Designing a minibinder against a Caballeronia Fis family regulator

The surface this binder covers is mostly helical, with nonpolar patches, a polar stretch between them and a loop bearing aromatic side chains. It belongs to a Fis family transcriptional regulator from Caballeronia, possibly a single domain of that protein. The binder has 94 residues and three helices.

Target sequence: MAHVVLFTLFLTEAGHGLLDAAYLRKVEGELAGVLKHGEATGEWGFPSSLIEPLTIIVNEHDRQLHEVRLAEIAAATRRLDQRRAIAMRLADAERTATS

Starting binder: MSLKEKIKKFMKDYIEEERKYVEENKSPEDDDDILLIIVVKQLVMSAYVRAILLFSKNSNPKKFKEVIEIAEEVFESFMKELDKLEEEVKKRAQ

Computed backbone of the complex, before any changes:
Amino acid sequence: MAHVVLFTLFLTEAGHGLLDAAYLRKVEGELAGVLKHGEATGEWGFPSSLIEPLTIIVNEHDRQLHEVRLAEIAAATRRLDQRRAIAMRLADAERTATS
Amino acid sequence: MSLKEKIKKFMKDYIEEERKYVEENKSPEDDDDILLIIVVKQLVMSAYVRAILLFSKNSNPKKFKEVIEIAEEVFESFMKELDKLEEEVKKRAQ
Repeated sequence: MAHVVLFTLFLTEAGHGLLDAAYLRKVEGELAGVLKHGEATGEWGFPSSLIEPLTIIVNEHDRQLHEVRLAEIAAATRRLDQRRAIAMRLADAERTATS
Repeated sequence: MSLKEKIKKFMKDYIEEERKYVEENKSPEDDDDILLIIVVKQLVMSAYVRAILLFSKNSNPKKFKEVIEIAEEVFESFMKELDKLEEEVKKRAQ
């Protein structure tokens, strides 16, 4: 889920979005909170308050896929892959520091 | 049909319809098999999100977890096939 929101955000920052970047960042933060809560408590529920925002974002995501040049889509995909690689290295560093 | 079969059918149908649209409407400058594979990977991610929204609406935590696990299994299967295809296309370009 967070991947779709981040991808949409990257194309929006590149000038291809109809939604505010601040709105997209807010929804990403809410999704991260749901995942952390579920991992911490074992209580998994999909907040009904996220249904409409995620529907709006996935529709925008697919609109971007229909209308944006494929080369720019590929550039956003590479940017997302790089961000995930950095996040994995930071997570590994934290595990080593807390040993 | 089982819940797993319903989710898989939904995701497959959505990805195929969206792939056809993208392929038919892409710019001639974007006529590249690698670019299309990258876009289809994003469509798989979109289908994953849509399946969760559709099949876990108003569900309890146990049902929600089941829907996510099924959708992730289907997602990984599609991504594995796309990764294999991408590597095959790259080898031919060498």

All structures and effects of sequence changes here are inferred from computer predictions, not measured. Each step makes several swaps in the incumbent, the best design so far, and is compared with it. Swapped residues always belong to the binder.

Step 1. How does binding shift, if at all, with V39K+S46F+L53V? All three sit on binder helix 2: V39 rests on the target's L70 and I73, S46 hydrogen-bonds to its D62, and L53 lies against its F46, I51, L54 and T55. Result: Predicted binding shifts sharply downward, and the binder cannot be placed reliably. A charge on a nonpolar patch, a ring replacing a small hydroxyl and a shortened hydrophobic side chain could each be responsible.

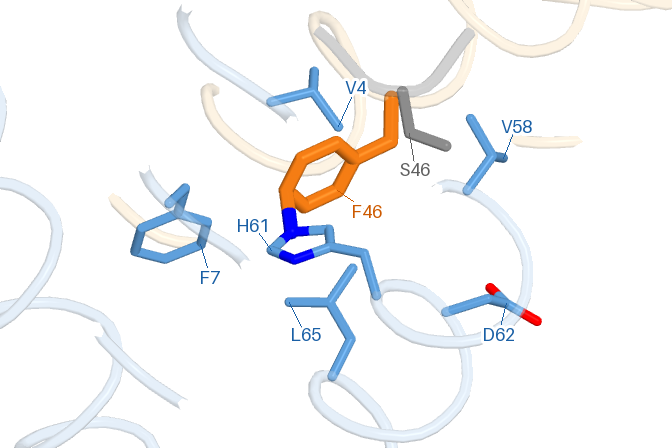
S46F near target V58, H61, D62 and L65, with the old side chain gray, the new one orange and target residues blue. Dashes in these pictures mark polar contacts in a single prediction; some don't hold up in repeat predictions, and the text doesn't count them.

Step 2. Would S27E+D30Y+S46M be an upgrade? In the binder's loop, S27 touches target R69, while D30 forms a salt bridge with R69 and a hydrogen bond to the target's L70 backbone. Binder S46 bonds to target D62. Result: No, a large predicted downgrade, again without a trustworthy bound arrangement. Both steps put a bulky nonpolar residue at binder position 46, which suggests a poor fit there, though losing D30's charge may also matter.

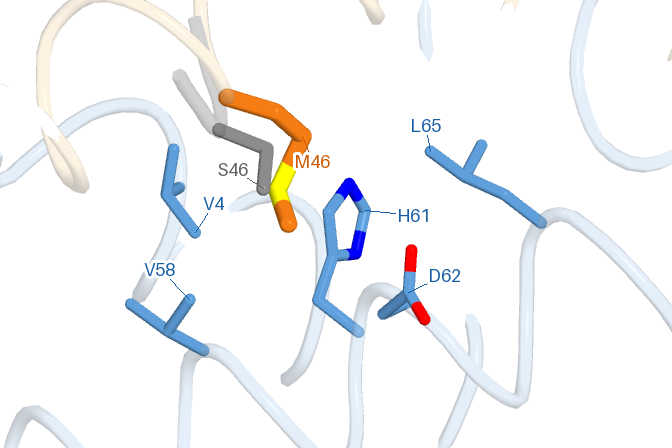
S46M near target V58, H61, D62 and L65.

Step 3. Should we worry that E29R+Q42V+P61R might wreck binding? Binder E29 pairs with target R69. Q42, on helix 2, touches the target's F7 and L65 and hydrogen-bonds to its T77, and P61, on helix 3, grazes its W44. Result: Yes, binding is predicted to worsen. Binder R61 gains a salt bridge to target E43, but V42 cannot keep the T77 bond. Binder R29 finds no steady partner, and D30 also loses its salt bridge. Bringing a positive charge toward target R69 may loosen the loop.

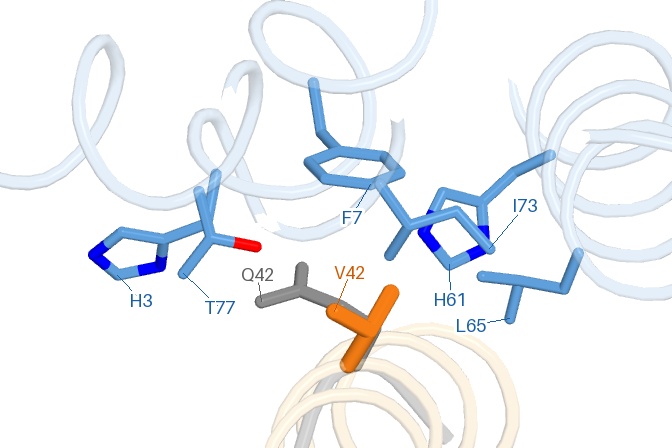
Q42V among target H3, F7, H61, L65 and T77.

Step 4. Is I38L+F64I predicted to be a stronger or weaker binder than the incumbent? I38, on helix 2, meets the target's A74 and T77, and F64, on helix 3, covers its W44, G45 and F46. Result: Neither, it is predicted to be about on par, so the incumbent stays. Binder L38 keeps the same partners, while I64 only brushes target F46. The ring's wider contact seems dispensable here.

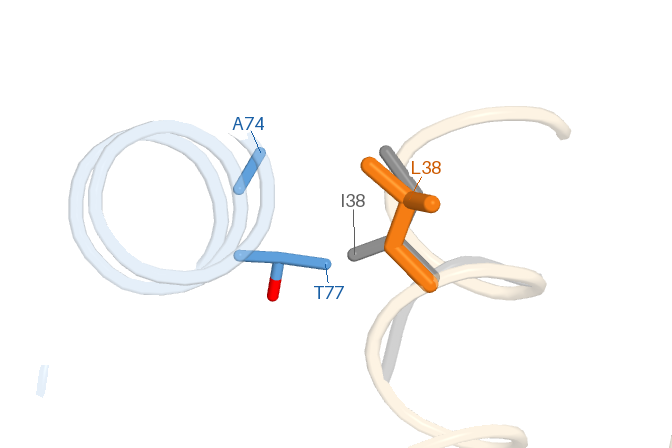
I38L beside target A74 and T77.

Step 5. Does Y21S+L43V+F64Y sacrifice predicted binding strength? Y21, on binder helix 1, leans on target H66, L43 on target L65, and F64 on the target's aromatic loop. Result: No, predicted strength is roughly preserved, and the swaps are not kept. Binder Y64 covers the loop as phenylalanine does. The smaller S21 and V43 nearly lose touch with their partners, so those contacts probably contribute little.

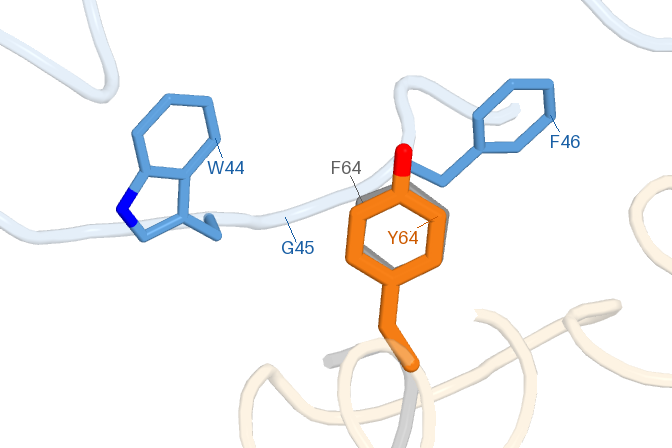
F64Y against target W44, G45 and F46.

Step 6. Which way does binding move with E18D+Y21R? Binder E18 hydrogen-bonds to target H66 while lying near the like-charged target D62, and Y21 also touches H66. Result: It moves downward in the prediction. Binder D18 loses the hydrogen bond yet stays close to D62, and R21 hardly reaches H66. Since step 5 tolerates losing the tyrosine, the shortened acid is a reasonable suspect, although arginine may bring its own cost.

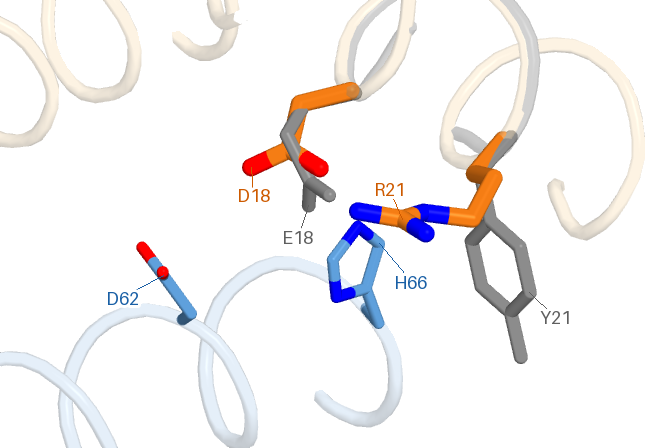
E18D and Y21R near target D62 and H66.

Step 7. Suppose V39L+I68M is swapped in: is that an upgrade? Binder V39 contacts target L70 and I73, while I68, on helix 3, has no steady partner. Result: Yes, a predicted upgrade, and this becomes the incumbent. Binder L39 now spans target L65 and L70, and M45 picks up target L80. M68 still makes no steady contact, so leucine's longer reach into a nonpolar patch is the likelier explanation, though it is not tested alone.

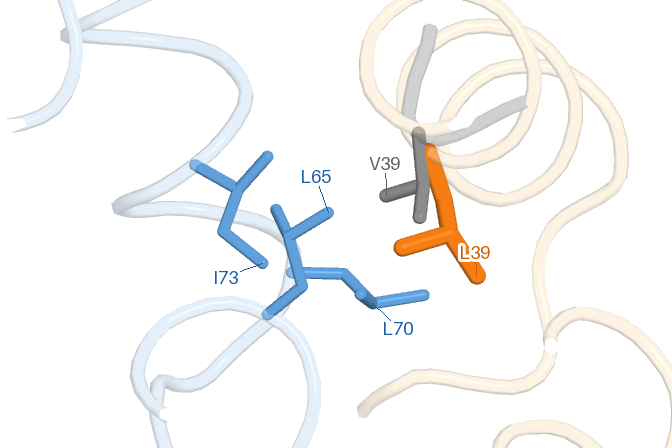
V39L among target L65, L70 and I73.

Step 8. Is there reason to fear D30W+R50E? Binder D30 touches target L70 and bonds to its backbone. R50, on helix 2, rests on the target's V58, hydrogen-bonds to its N59 and forms a salt bridge with its D62. Result: Yes, binding is predicted to worsen greatly. Binder W30 still touches L70, and E29 takes over the backbone bond. E50, however, loses the N59 bond and sets a negative charge beside D62, probably turning attraction into repulsion.

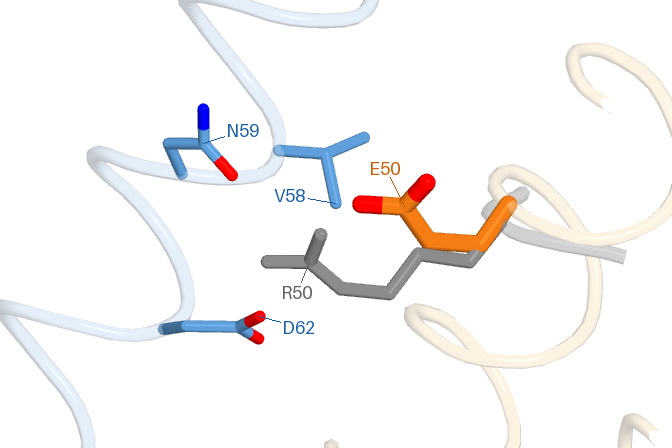
R50E near target V58, N59 and D62.

Step 9. Is M1P+M45Y+S46R predicted to bind more strongly or more weakly than the incumbent? The binder's M1 has no steady target contact, its M45 touches target L80, and its S46 bonds to target D62. Result: More weakly, by prediction. Binder Y45 hydrogen-bonds to target D81, and R46 bonds to target H61 and pairs with D62. Yet binder Y14, E18 and D30 lose their hydrogen bonds to target D62, H66 and L70, respectively. The larger side chains may be displacing their neighbors.

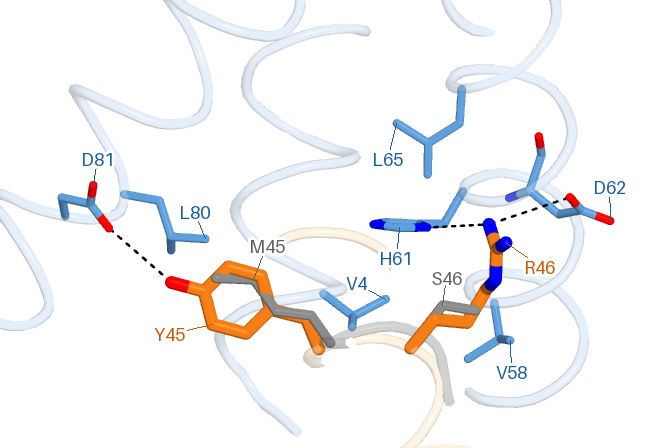
S46R and M45Y near target H61, D62, L80 and D81.

Step 10. Does V22F+M45Y+S46R give up modelled binding strength? V22, on binder helix 1, skims target L65 and H66, while M45 and S46 meet target L80 and D62 as before. Result: Yes, predicted strength is sacrificed. Binder F22 makes fuller contact with both partners, but Y45 and R46 behave as in step 9, and the same hydrogen bonds vanish. The repeat implicates the shared pair without separating its members.

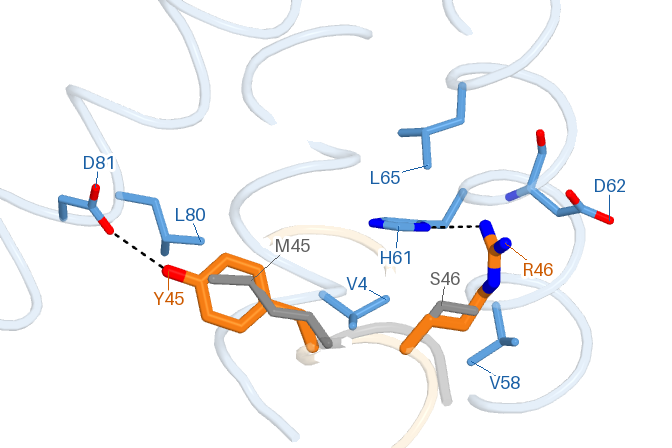
S46R and M45Y beside target V58, H61, D62, L80 and D81.

Step 11. What shift in binding comes with Y21N+Q42F? Binder Y21 lies against target H66, and Q42 against target F7 and L65, with a hydrogen bond to target T77. Result: A steep downward shift is predicted. Binder N21 scarcely meets H66, much like the tolerated serine. F42 contacts target H61, L65, I73 and T77 but loses F7 and the T77 bond. A large ring probably suits this partly polar pocket poorly.

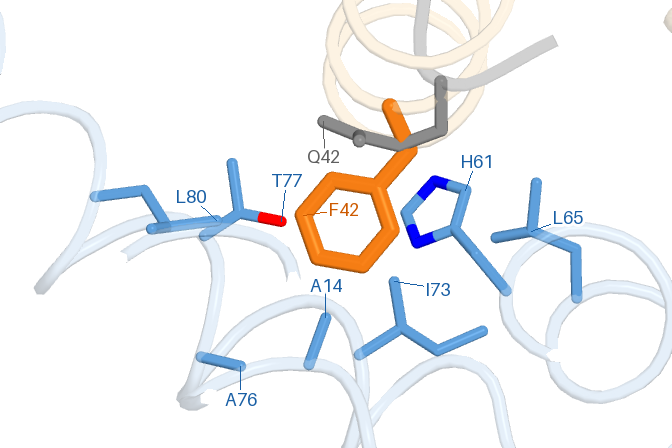
Q42F among target H61, L65, I73 and T77.

Step 12. Would swapping in E29Q+R50A improve on the incumbent? Binder E29 and R50 form salt bridges with target R69 and D62, respectively, and R50 also engages target V58 and N59. Result: No, it is a predicted downgrade. Neither replacement holds a steady contact. Removing the charge pairs plausibly explains the loss, though their shares are unknown.

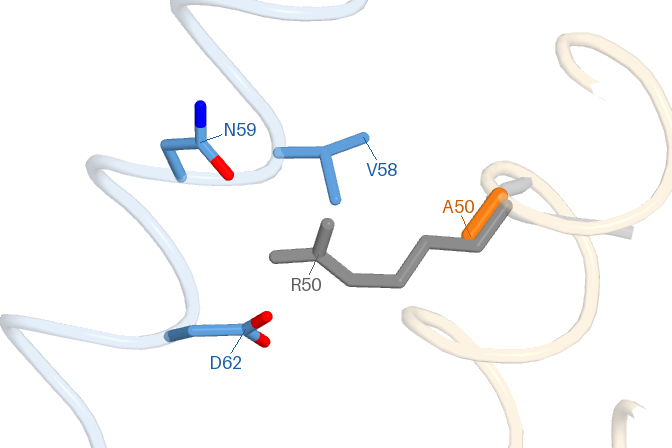
R50A near target V58, N59 and D62.

Step 13. Might E18Q+R50V damage binding? Binder E18 bonds to target H66 close to the acidic target D62, and R50 holds target V58, N59 and D62. Result: Yes, binding is expected to suffer. Binder Q18 keeps the H66 bond without the like charge, which looks harmless. V50 retains only the V58 contact, so arginine's polar tip is probably what is missed.

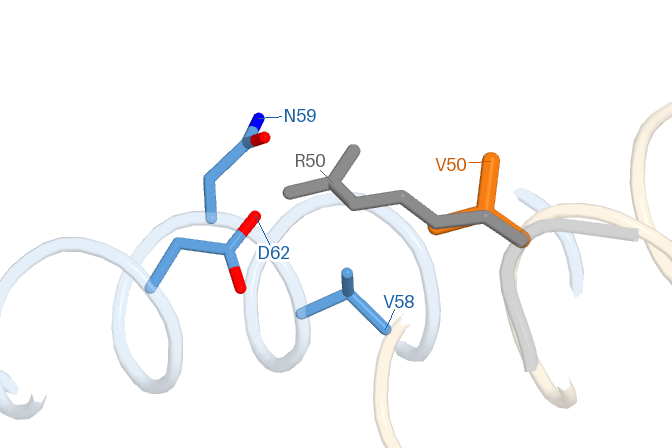
R50V near target V58, N59 and D62.

Step 14. Is E29W+I38W+R50Q expected to be stronger or weaker than the incumbent? Binder E29 pairs with target R69, I38 sits on target A74 and T77, and R50 pairs with target D62. Result: Weaker, as modelled. Binder W29 rests on R69, W38 extends to target R78, and Q50 hydrogen-bonds to target N59 and D62. The salt bridges are gone, as is binder Q42's bond to T77. Neutral contacts seem not to replace charge pairs, though tryptophan's bulk may also hurt.

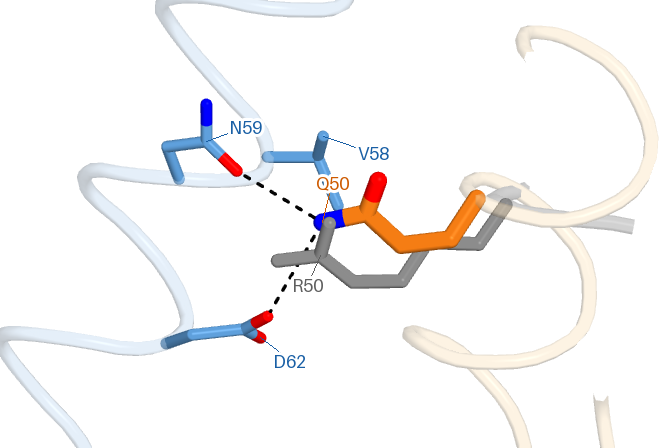
R50Q near target V58, N59 and D62.

Step 15. Does Y14F+Q42E+F75R cost any computed binding strength? Y14, on binder helix 1, hydrogen-bonds to target D62. Q42 touches target F7 and L65 and bonds to target T77, while F75, on helix 3, has no steady partner. Result: No, predicted strength improves, and all three swaps enter the incumbent. Binder E42 keeps F7 and L65 and trades the T77 bond for bonds to target H3 and H61. F14 only grazes D62, and R75 makes no steady contact. A carboxylate accepting hydrogen bonds from histidines is the most plausible gain, though the other swaps may contribute.

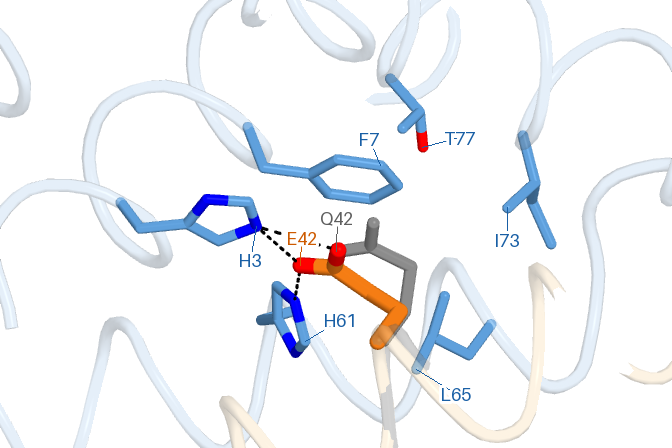
Q42E among target H3, F7, H61 and L65.

Step 16. Does binding shift with V49L+P61S? V49, on binder helix 2, nestles against the target's M1, V4 and V58, and P61 lightly touches its W44 and G45. Result: Predicted binding shifts upward, and both swaps are kept. Binder L49 has the same partners and may fill the space better. S61 hydrogen-bonds to the backbone of target G42 and W44, something proline has no donor for. Binder I52 also gains target F46, and D30 regains its salt bridge to target R69. Either swap could be responsible.

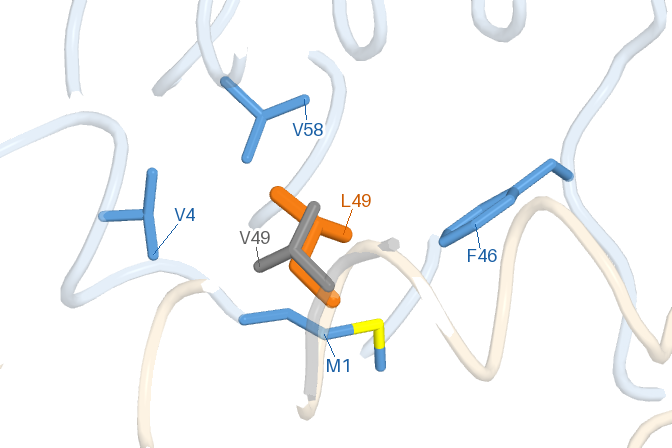
V49L among target M1, V4, F46 and V58.

The best design overall comes from step 16 and carries Y14F+V39L+Q42E+V49L+P61S+I68M+F75R. It is predicted to bind far better than the starting design, with a confidently modelled interface.

Final binder: MSLKEKIKKFMKDFIEEERKYVEENKSPEDDDDILLIILVKELVMSAYLRAILLFSKNSNSKKFKEVMEIAEEVRESFMKELDKLEEEVKKRAQ

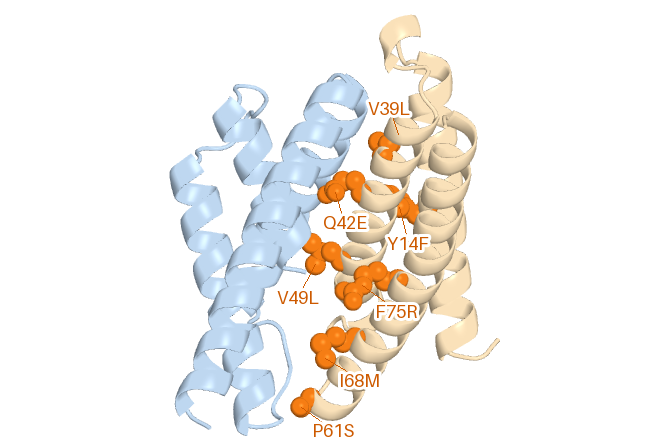
The final complex, with the target pale blue, the binder pale orange and side chains that differ from the start as orange spheres.

What does this target want from a binder? The predictions favor an interface carried by helix 2, with nonpolar side chains flanking a polar center. Leucine suits binder position 39, against target L65 and L70, and position 49, against target M1, V4 and V58. Between and beside them, the favored residues are glutamate at 42 for target H3 and H61, a small serine at 46 for target D62, and arginine at 50 for target N59 and D62.

Around that core, the predictions favor keeping binder E29 and D30 near target R69, a side chain at 18 long enough to bond to target H66, and serine at 61 for the target's loop backbone. Binder positions 21, 38, 43 and 64 tolerate some substitutions. The changes to avoid are bulk at 46, a nonpolar residue at 42, loss or reversal of the charge at 29 or 50, and large additions that make new contacts at the expense of existing hydrogen bonds. Because every swap is tested alongside others, these preferences remain inferences.